The target is an ArpU family phage transcriptional regulator from Bacillaceae.

Target sequence: MLSKGGLALQKEEKQKVEQVLAQYNLDKLTLAYDEMPKVTAQYTLLSTGSSKPFFTQQEDEMKQEQTERQAFLDVIQECINRLSEVERELIVRRYLEEDRFDYQVYMEMMISERQYYRLKTKALAKLHYLMGVAGYIV

Starting minibinder sequence: SEDEFASSEEDEENEEELKELLKQSKGLSKEEVVDRFLKFMDESDMSEAMIFAFPREVQKFLNQ

Folding the sequences together gives this model.
């Protein structure tokens, strides 16, 4: 029989999932800004043709970071999609939309506090597992 | 409330079911194991203490 001392570890595991979801939100914003047209000073610091090798190196590094960010976003989105519909709604409302407290979410979902925490715990356990399988939680 | 989570006896039954699931999963792809375990989580009444413990066992299995 597995140890019940896992409640303290369970809190740590929940916190790791929450950190990954927070990073997911941040990376979505970062990707959106990277895709926006940027006001670039065309007279700029290094705008001669002789700077092409340097600009090419910077572009390669930026493309690599965008690729890694996009891969993370795709994987986490897939993890969320593998939740049940009600579990996904809970996670979206609690962690992915506006900053809300738990009670605000279960009132909006029109479910009891007890049912809410049951769903939340199950959703976080599923996410912890899926994120761990994908290599984003250790 | 407590009705939402399994008792110690149900945890023992779930542990035996998980052992059988993992035995049957030998040689299967990671994706197939993940799908089977997620179904197990949806169909089983696991205690709050065990709901994170079972995923840890499956992850150990996948990392062998």

Every structure and every change in binding described here is a computed prediction, not a measurement.

## Round 1: Met41Phe + Ala49Ser

Relative to the starting design, Met41Phe + Ala49Ser makes the predicted interaction stronger. In the binder's second helix, Met41 rests against target Lys126 and makes a backbone hydrogen bond to Lys122. Phe41 keeps both contacts and also packs against Lys122, plausibly because a broad ring suits the hydrocarbon stems of the two lysines. In the third helix, Ser49 stays against target Lys4 and adds a backbone hydrogen bond to Gln10. Either mutation could be responsible, and the pair becomes the baseline.

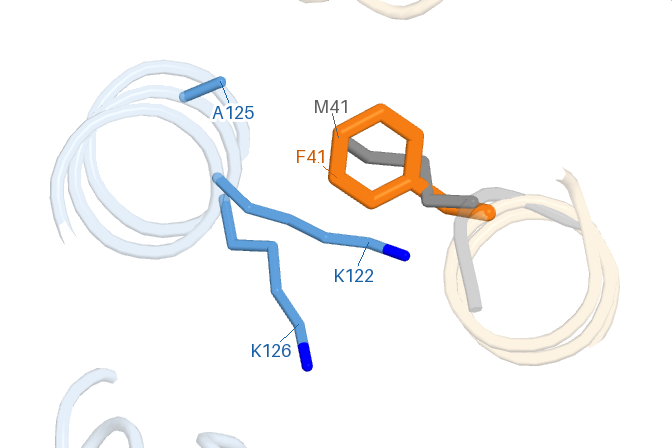
Met41Phe, with the old side chain in gray, the new one in orange, and target Lys122, Ala125 and Lys126 in blue. Dashes in these pictures mark polar contacts in a single prediction; the text follows the consensus of the predictions, so the two can differ.

## Round 2: Ser1Asp + Phe37Leu + Met46Leu

Ser1Asp + Phe37Leu + Met46Leu leaves a much weaker predicted binder. Of the original residues, only Phe37 in the second helix touches the target consistently, at Tyr129. Losing that ring is a reasonable suspect, but the mutant cannot be placed reliably on the target, so there are no new contacts to inspect. The baseline stays.

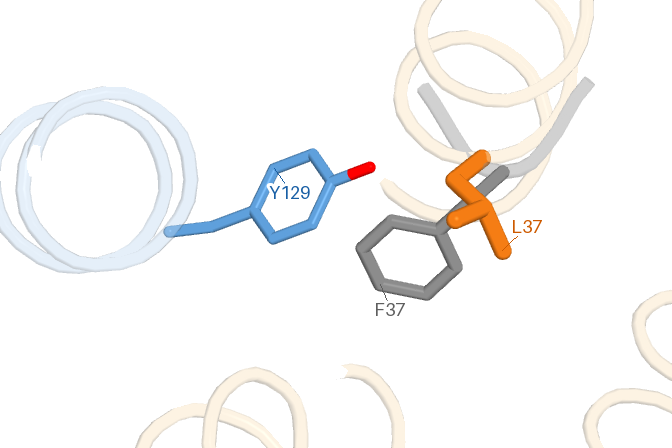
Phe37Leu beside target Tyr129.

## Round 3: Phe5Gly + Ile51Leu

The Phe5Gly + Ile51Leu mutations compromise predicted affinity and are dropped. Glycine removes the first helix's Phe5 contact with target Arg118 and may loosen that helix. In the third helix, Leu51 keeps target Thr121 and adds Lys122, but binder Glu48 and Ser49 lose their backbone hydrogen bonds to target Gln10. The extra packing may come at the neighbors' expense.

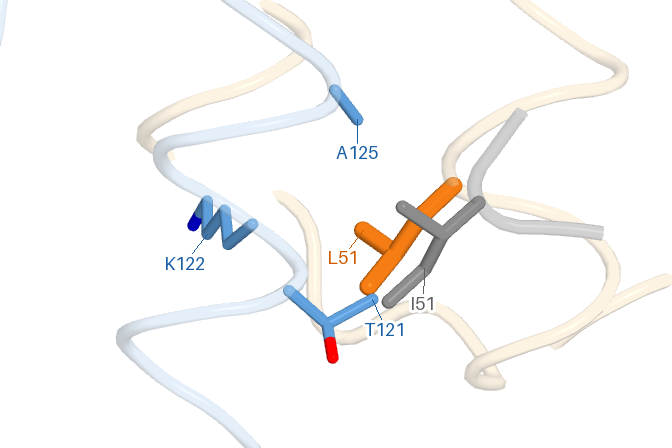
Ile51Leu with target Thr121, Lys122 and Ala125.

## Round 4: Ala53Lys + Gln59Glu

The computed effect of Ala53Lys + Gln59Glu is strongly unfavorable, so the baseline holds. Both sit in the third helix. Ala53 grazes target Ser3 and Lys4, whereas lysine finds no lasting partner. Glu59 still touches target Tyr129 but loses glutamine's hydrogen bond to its backbone, probably because a carboxylate cannot donate one as an amide can.

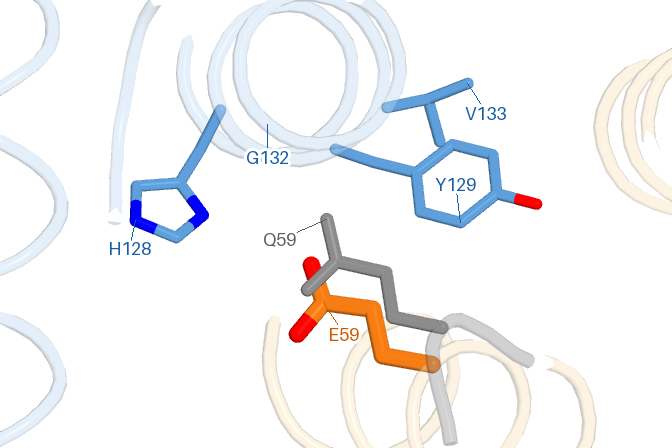
Gln59Glu near target His128, Tyr129, Gly132 and Val133.

## Round 5: Phe5Gly + Ala53Arg + Val58Ser

Phe5Gly + Ala53Arg + Val58Ser in the binder weakens modelled binding. Gly5 again gives up target Arg118, and Arg53 makes no stable contact. Ser58, in the third helix, keeps valine's contact with target Tyr129 and adds a hydrogen bond to it, while binder Glu15 lets go of target Met1 and Leu2. The losses may outweigh the new bond, and the set is discarded.

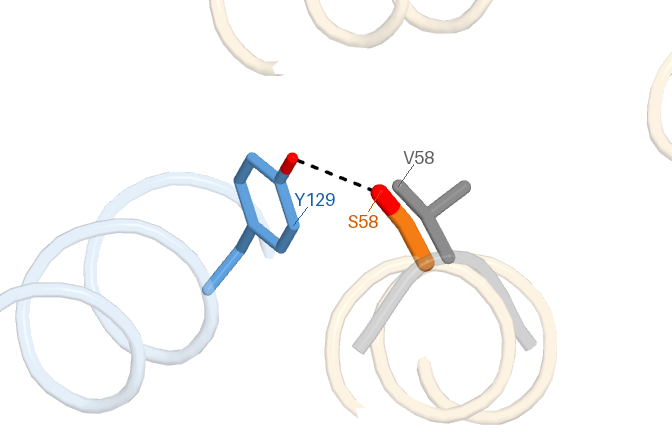
Val58Ser beside target Tyr129.

## Round 6: Phe37Leu + Ile51Leu

When introduced into the baseline, Phe37Leu + Ile51Leu severely impairs predicted binding and is not kept. Leu37 still meets target Tyr129, position 51 shifts from target Thr121 to Ala125, and binder Glu15 releases the target's N-terminus. Both swaps preserve hydrophobic character, which suggests that shape matters too: leucine has neither phenylalanine's flat face nor isoleucine's branch near the backbone.

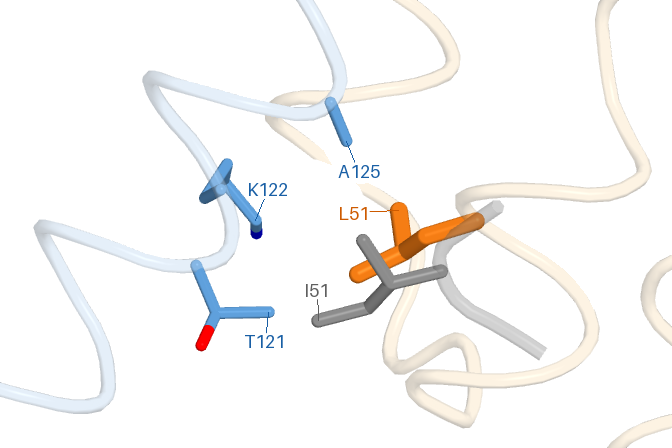
Ile51Leu alongside target Thr121, Lys122 and Ala125.

## Round 7: Lys19Val + Asp35Glu + Leu62Phe

Relative to the baseline, Lys19Val + Asp35Glu + Leu62Phe makes the predicted interaction much weaker. Asp35, in the second helix, forms a salt bridge with target Arg82. Glutamate loses it despite having the same charge, perhaps because its extra carbon misplaces the carboxylate. Binder positions 19 and 62 also lose glancing contacts, the former with target Met1 and the latter with Tyr129 and Val133. None is carried forward.

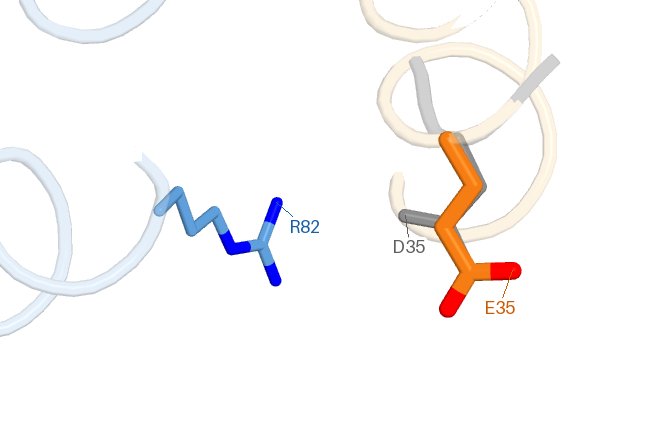
Asp35Glu with target Arg82.

## Round 8: Glu4Asn + Met50Gln + Gln59Leu

Glu4Asn + Met50Gln + Gln59Leu yields a stronger predicted binder and a new baseline. Leu59 gives up the hydrogen bond to target Tyr129's backbone but spreads across Tyr129, Gly132 and Val133, a largely nonpolar patch that should welcome leucine. Asn4 loses faint contacts with target Arg114 and Arg118, and Gln50 loses methionine's packing against target Leu2 and Lys4. Leu59 therefore looks the likeliest contributor, though it is not tested alone.

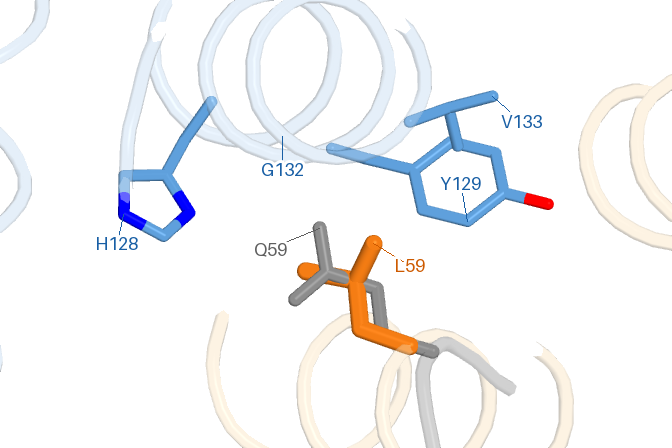
Gln59Leu near target His128, Tyr129, Gly132 and Val133.

## Round 9: Asp42Asn + Asp45Glu + Phe52Leu

The Asp42Asn + Asp45Glu + Phe52Leu mutations sharply reduce predicted affinity and are dropped. Binder Phe52, in the third helix, spans two helical stretches of the target: Gln10, Glu13 and Lys14 on one side, and Thr121, Leu124 and Ala125 on the other. Leucine, perhaps too small to bridge them, touches target Leu7, Ala8 and Leu9 instead. Meanwhile, Asn42 trades a salt bridge to target Lys126 for a hydrogen bond, and the binder's loop residue 45 loses its salt bridge to target Arg118.

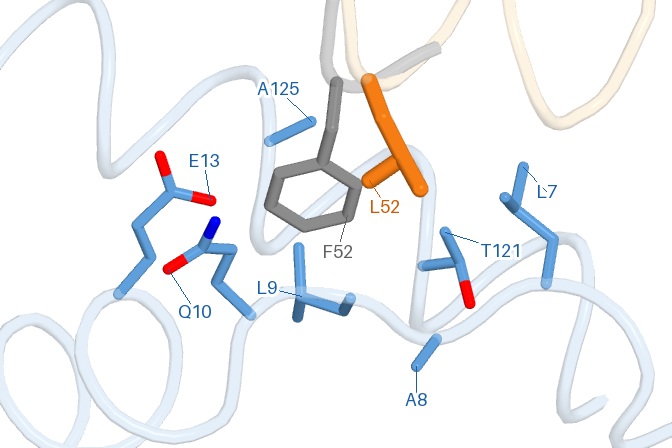
Phe52Leu among target Leu7, Ala8, Leu9, Gln10, Glu13, Thr121 and Ala125.

## Round 10: Phe41Leu + Asp42Glu + Glu48Asp

For Phe41Leu + Asp42Glu + Glu48Asp, the predicted effect on binding is highly unfavorable. Leu41 retains target Lys126 but no longer covers Lys122. Glu42 makes a backbone hydrogen bond to target Lys122 and escapes the like charge of Glu87, yet loses the Lys126 salt bridge. Asp48 sits more firmly against target Gln10, apparently too little to offset a looser hold on the lysines. The baseline is unchanged.

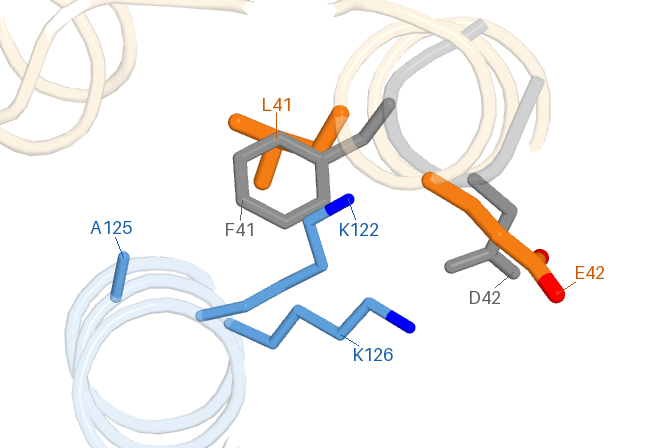
Asp42Glu and Phe41Leu with target Lys122, Ala125 and Lys126.

## Round 11: Leu38Tyr + Ser49Leu + Ile51Tyr

Placing Leu38Tyr + Ser49Leu + Ile51Tyr in the binder greatly weakens computed binding, and none is kept. In the second helix, Tyr38 retains target Arg82, Tyr129 and Leu130, adding Lys126 and a hydrogen bond to Arg82's backbone. Residue 49 moves from target Leu2 to Gly6, and residue 51 from target Thr121 to Lys122 and Ala125. However, binder Lys30 loses target Val133, and Phe41 loses target Lys122. The added bulk may change how the helices settle.

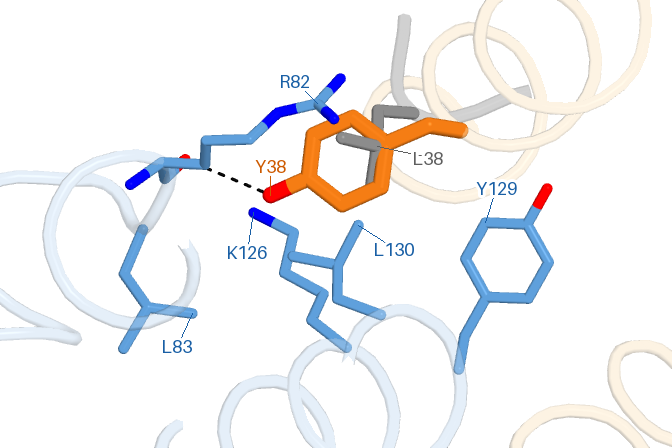
Leu38Tyr among target Arg82, Leu83, Lys126, Tyr129 and Leu130.

## Round 12: Val33Glu + Asp45Asn + Ile51Val

Introduced together, Val33Glu + Asp45Asn + Ile51Val badly impairs predicted binding, so the baseline stands. Position 33, in the second helix, only brushes target Tyr129 before and after, and Val51 retains target Thr121. Neutral Asn45 loses the salt bridge to target Arg118, but binder Asp42 gains one to target Lys122. These contacts do not readily explain so large a drop.

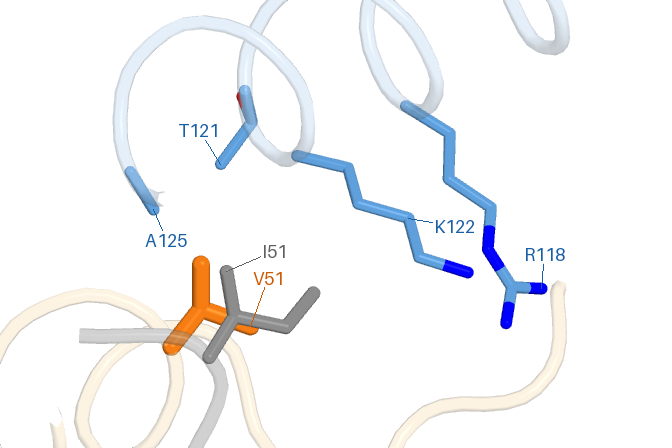
Ile51Val with target Arg118, Thr121, Lys122 and Ala125.

## Round 13: Asn4Asp + Phe37Leu

Compared with the baseline, Asn4Asp + Phe37Leu makes the modelled interaction far weaker and is discarded. Asp4, in the first helix, gains a salt bridge to target Arg118, and Leu37 still touches target Tyr129, though binder Lys30 loses a hydrogen bond to target Val133's backbone. Phe37Leu has now accompanied three large setbacks with different partners. Its lost ring may matter for fit or for the binder's own fold.

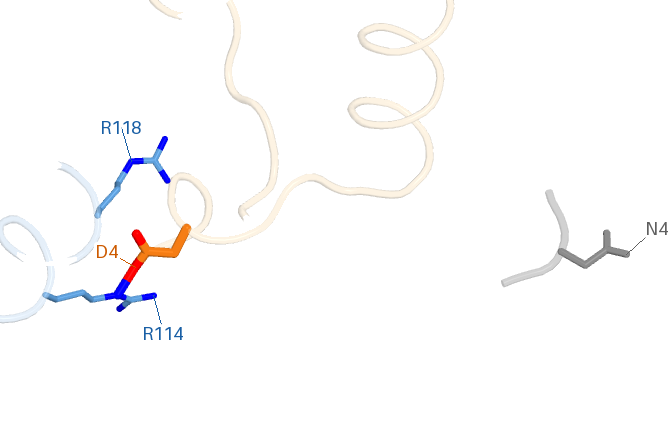
Asn4Asp near target Arg114 and Arg118, with the old binder overlaid on the new pose.

## Round 14: Arg56Gly + Leu59Glu

Arg56Gly + Leu59Glu leaves a design expected to bind much more weakly, and the baseline remains. Glycine removes Arg56's salt bridge to target Glu13 and its packing against Leu9, and may destabilize the third helix. Glu59 only skims target Tyr129, Gly132 and Val133, where leucine sat closely. As in round 4, a negative charge seems ill suited to this patch.

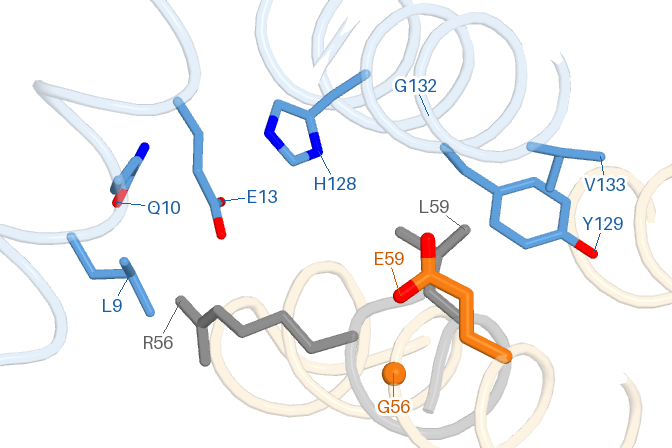
Leu59Glu and Arg56Gly with target Leu9, Glu13, Tyr129, Gly132 and Val133.

## Round 15: Met46Leu + Val58Ser

The Met46Leu + Val58Ser mutations boost predicted affinity and join the baseline. Ser58 stays against target Tyr129 and adds a hydrogen bond that valine's side chain cannot make. In the loop, Leu46 loses a backbone hydrogen bond to target Arg118, while binder Leu38 picks up target Lys126. The serine hydroxyl is a tempting but unproven explanation. Both mutations appeared earlier in losing combinations, a reminder that a group's outcome is no verdict on each member.

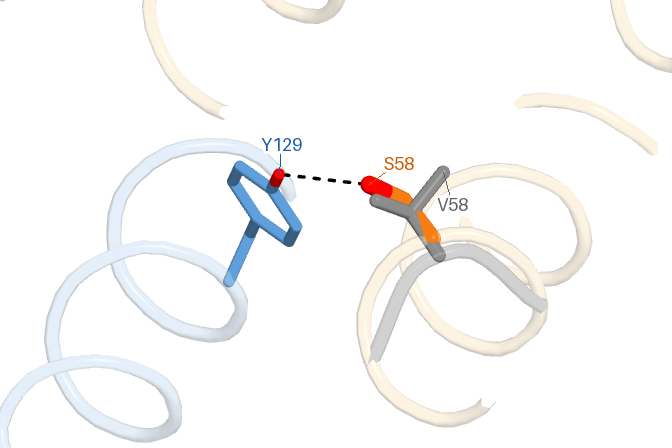
Val58Ser next to target Tyr129.

## Round 16: Phe37Tyr + Glu48Asp + Arg56His

The modelled effect of Phe37Tyr + Glu48Asp + Arg56His is unfavorable for binding, and the set is dropped. Tyr37 keeps target Tyr129, and Asp48 gains a backbone hydrogen bond to target Gln10. His56 loses target Leu9 and replaces the Glu13 salt bridge with a hydrogen bond and packing. Shorter and mostly uncharged, histidine may be only a partial substitute for arginine.

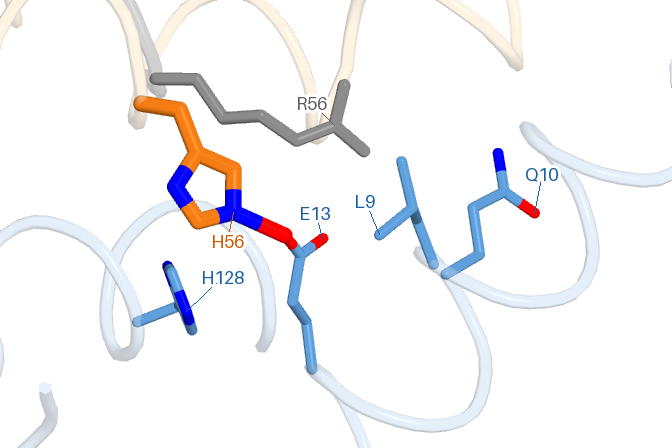
Arg56His near target Leu9, Gln10, Glu13 and His128.

## Round 17: Phe37Met + Leu59His

Phe37Met + Leu59His in the binder weakens predicted binding and is not kept. Met37 still contacts target Tyr129, though without a ring. His59 touches target Gly132 and Val133 and hydrogen-bonds to the Gly132 backbone, but both it and binder Leu38 lose target Tyr129. Thinner packing around that tyrosine may outweigh the gains, including a salt bridge from binder Glu31 to target Arg82.

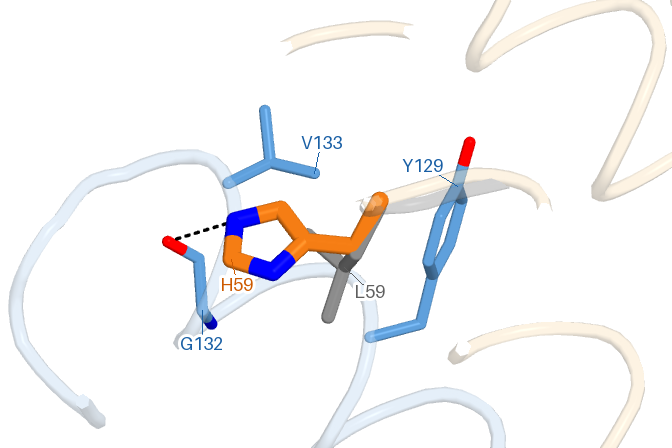
Leu59His with target Tyr129, Gly132 and Val133.

## What this target wants from a binder

The best design comes from round 15 and is predicted to bind far better than the start, with a confidently modelled interface. It carries Glu4Asn + Met41Phe + Met46Leu + Ala49Ser + Met50Gln + Val58Ser + Gln59Leu.

Final sequence: SEDNFASSEEDEENEEELKELLKQSKGLSKEEVVDRFLKFFDESDLSESQIFAFPRESLKFLNQ

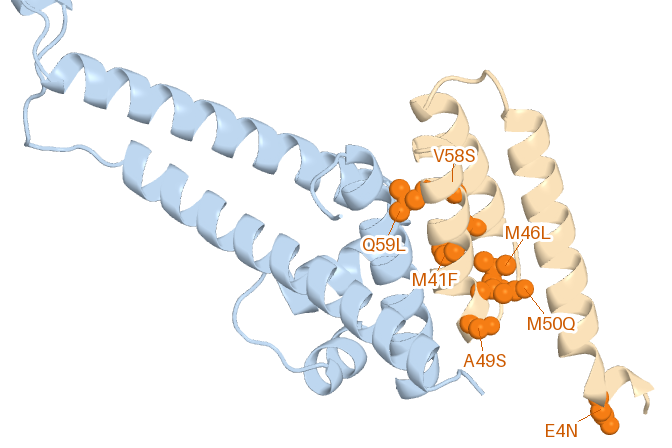
The final complex, with the target in pale blue, the binder in pale orange and the side chains that differ from the start as orange spheres.

The predictions favor an interface carried by the binder's second and third helices, although each preference is inferred from grouped mutations. Target Tyr129 is the hub, surrounded by binder Val34, Phe37, Leu38, Pro55, Leu59 and Leu62, with small, polar Ser58 supplying a hydrogen bond. Phenylalanine is favored at binder positions 37, 41 and 52, isoleucine at 51, and nonpolar leucine at 59.

Around that packing, the models favor charges with a particular reach: binder Asp35 for target Arg82, Asp42 for target Lys126, and Arg56 for target Glu13. Binder Asp45 also seems worth keeping, although its salt bridge is not a steady feature of the final model.

The predictions argue against shrinking those phenylalanines, crowding positions 38, 49 and 51 together, putting glutamate at 59, introducing glycine at helical contact sites, and lengthening or neutralizing the interface aspartates. Here, even a swap that preserves charge or hydrophobicity needs to suit the shape of its site.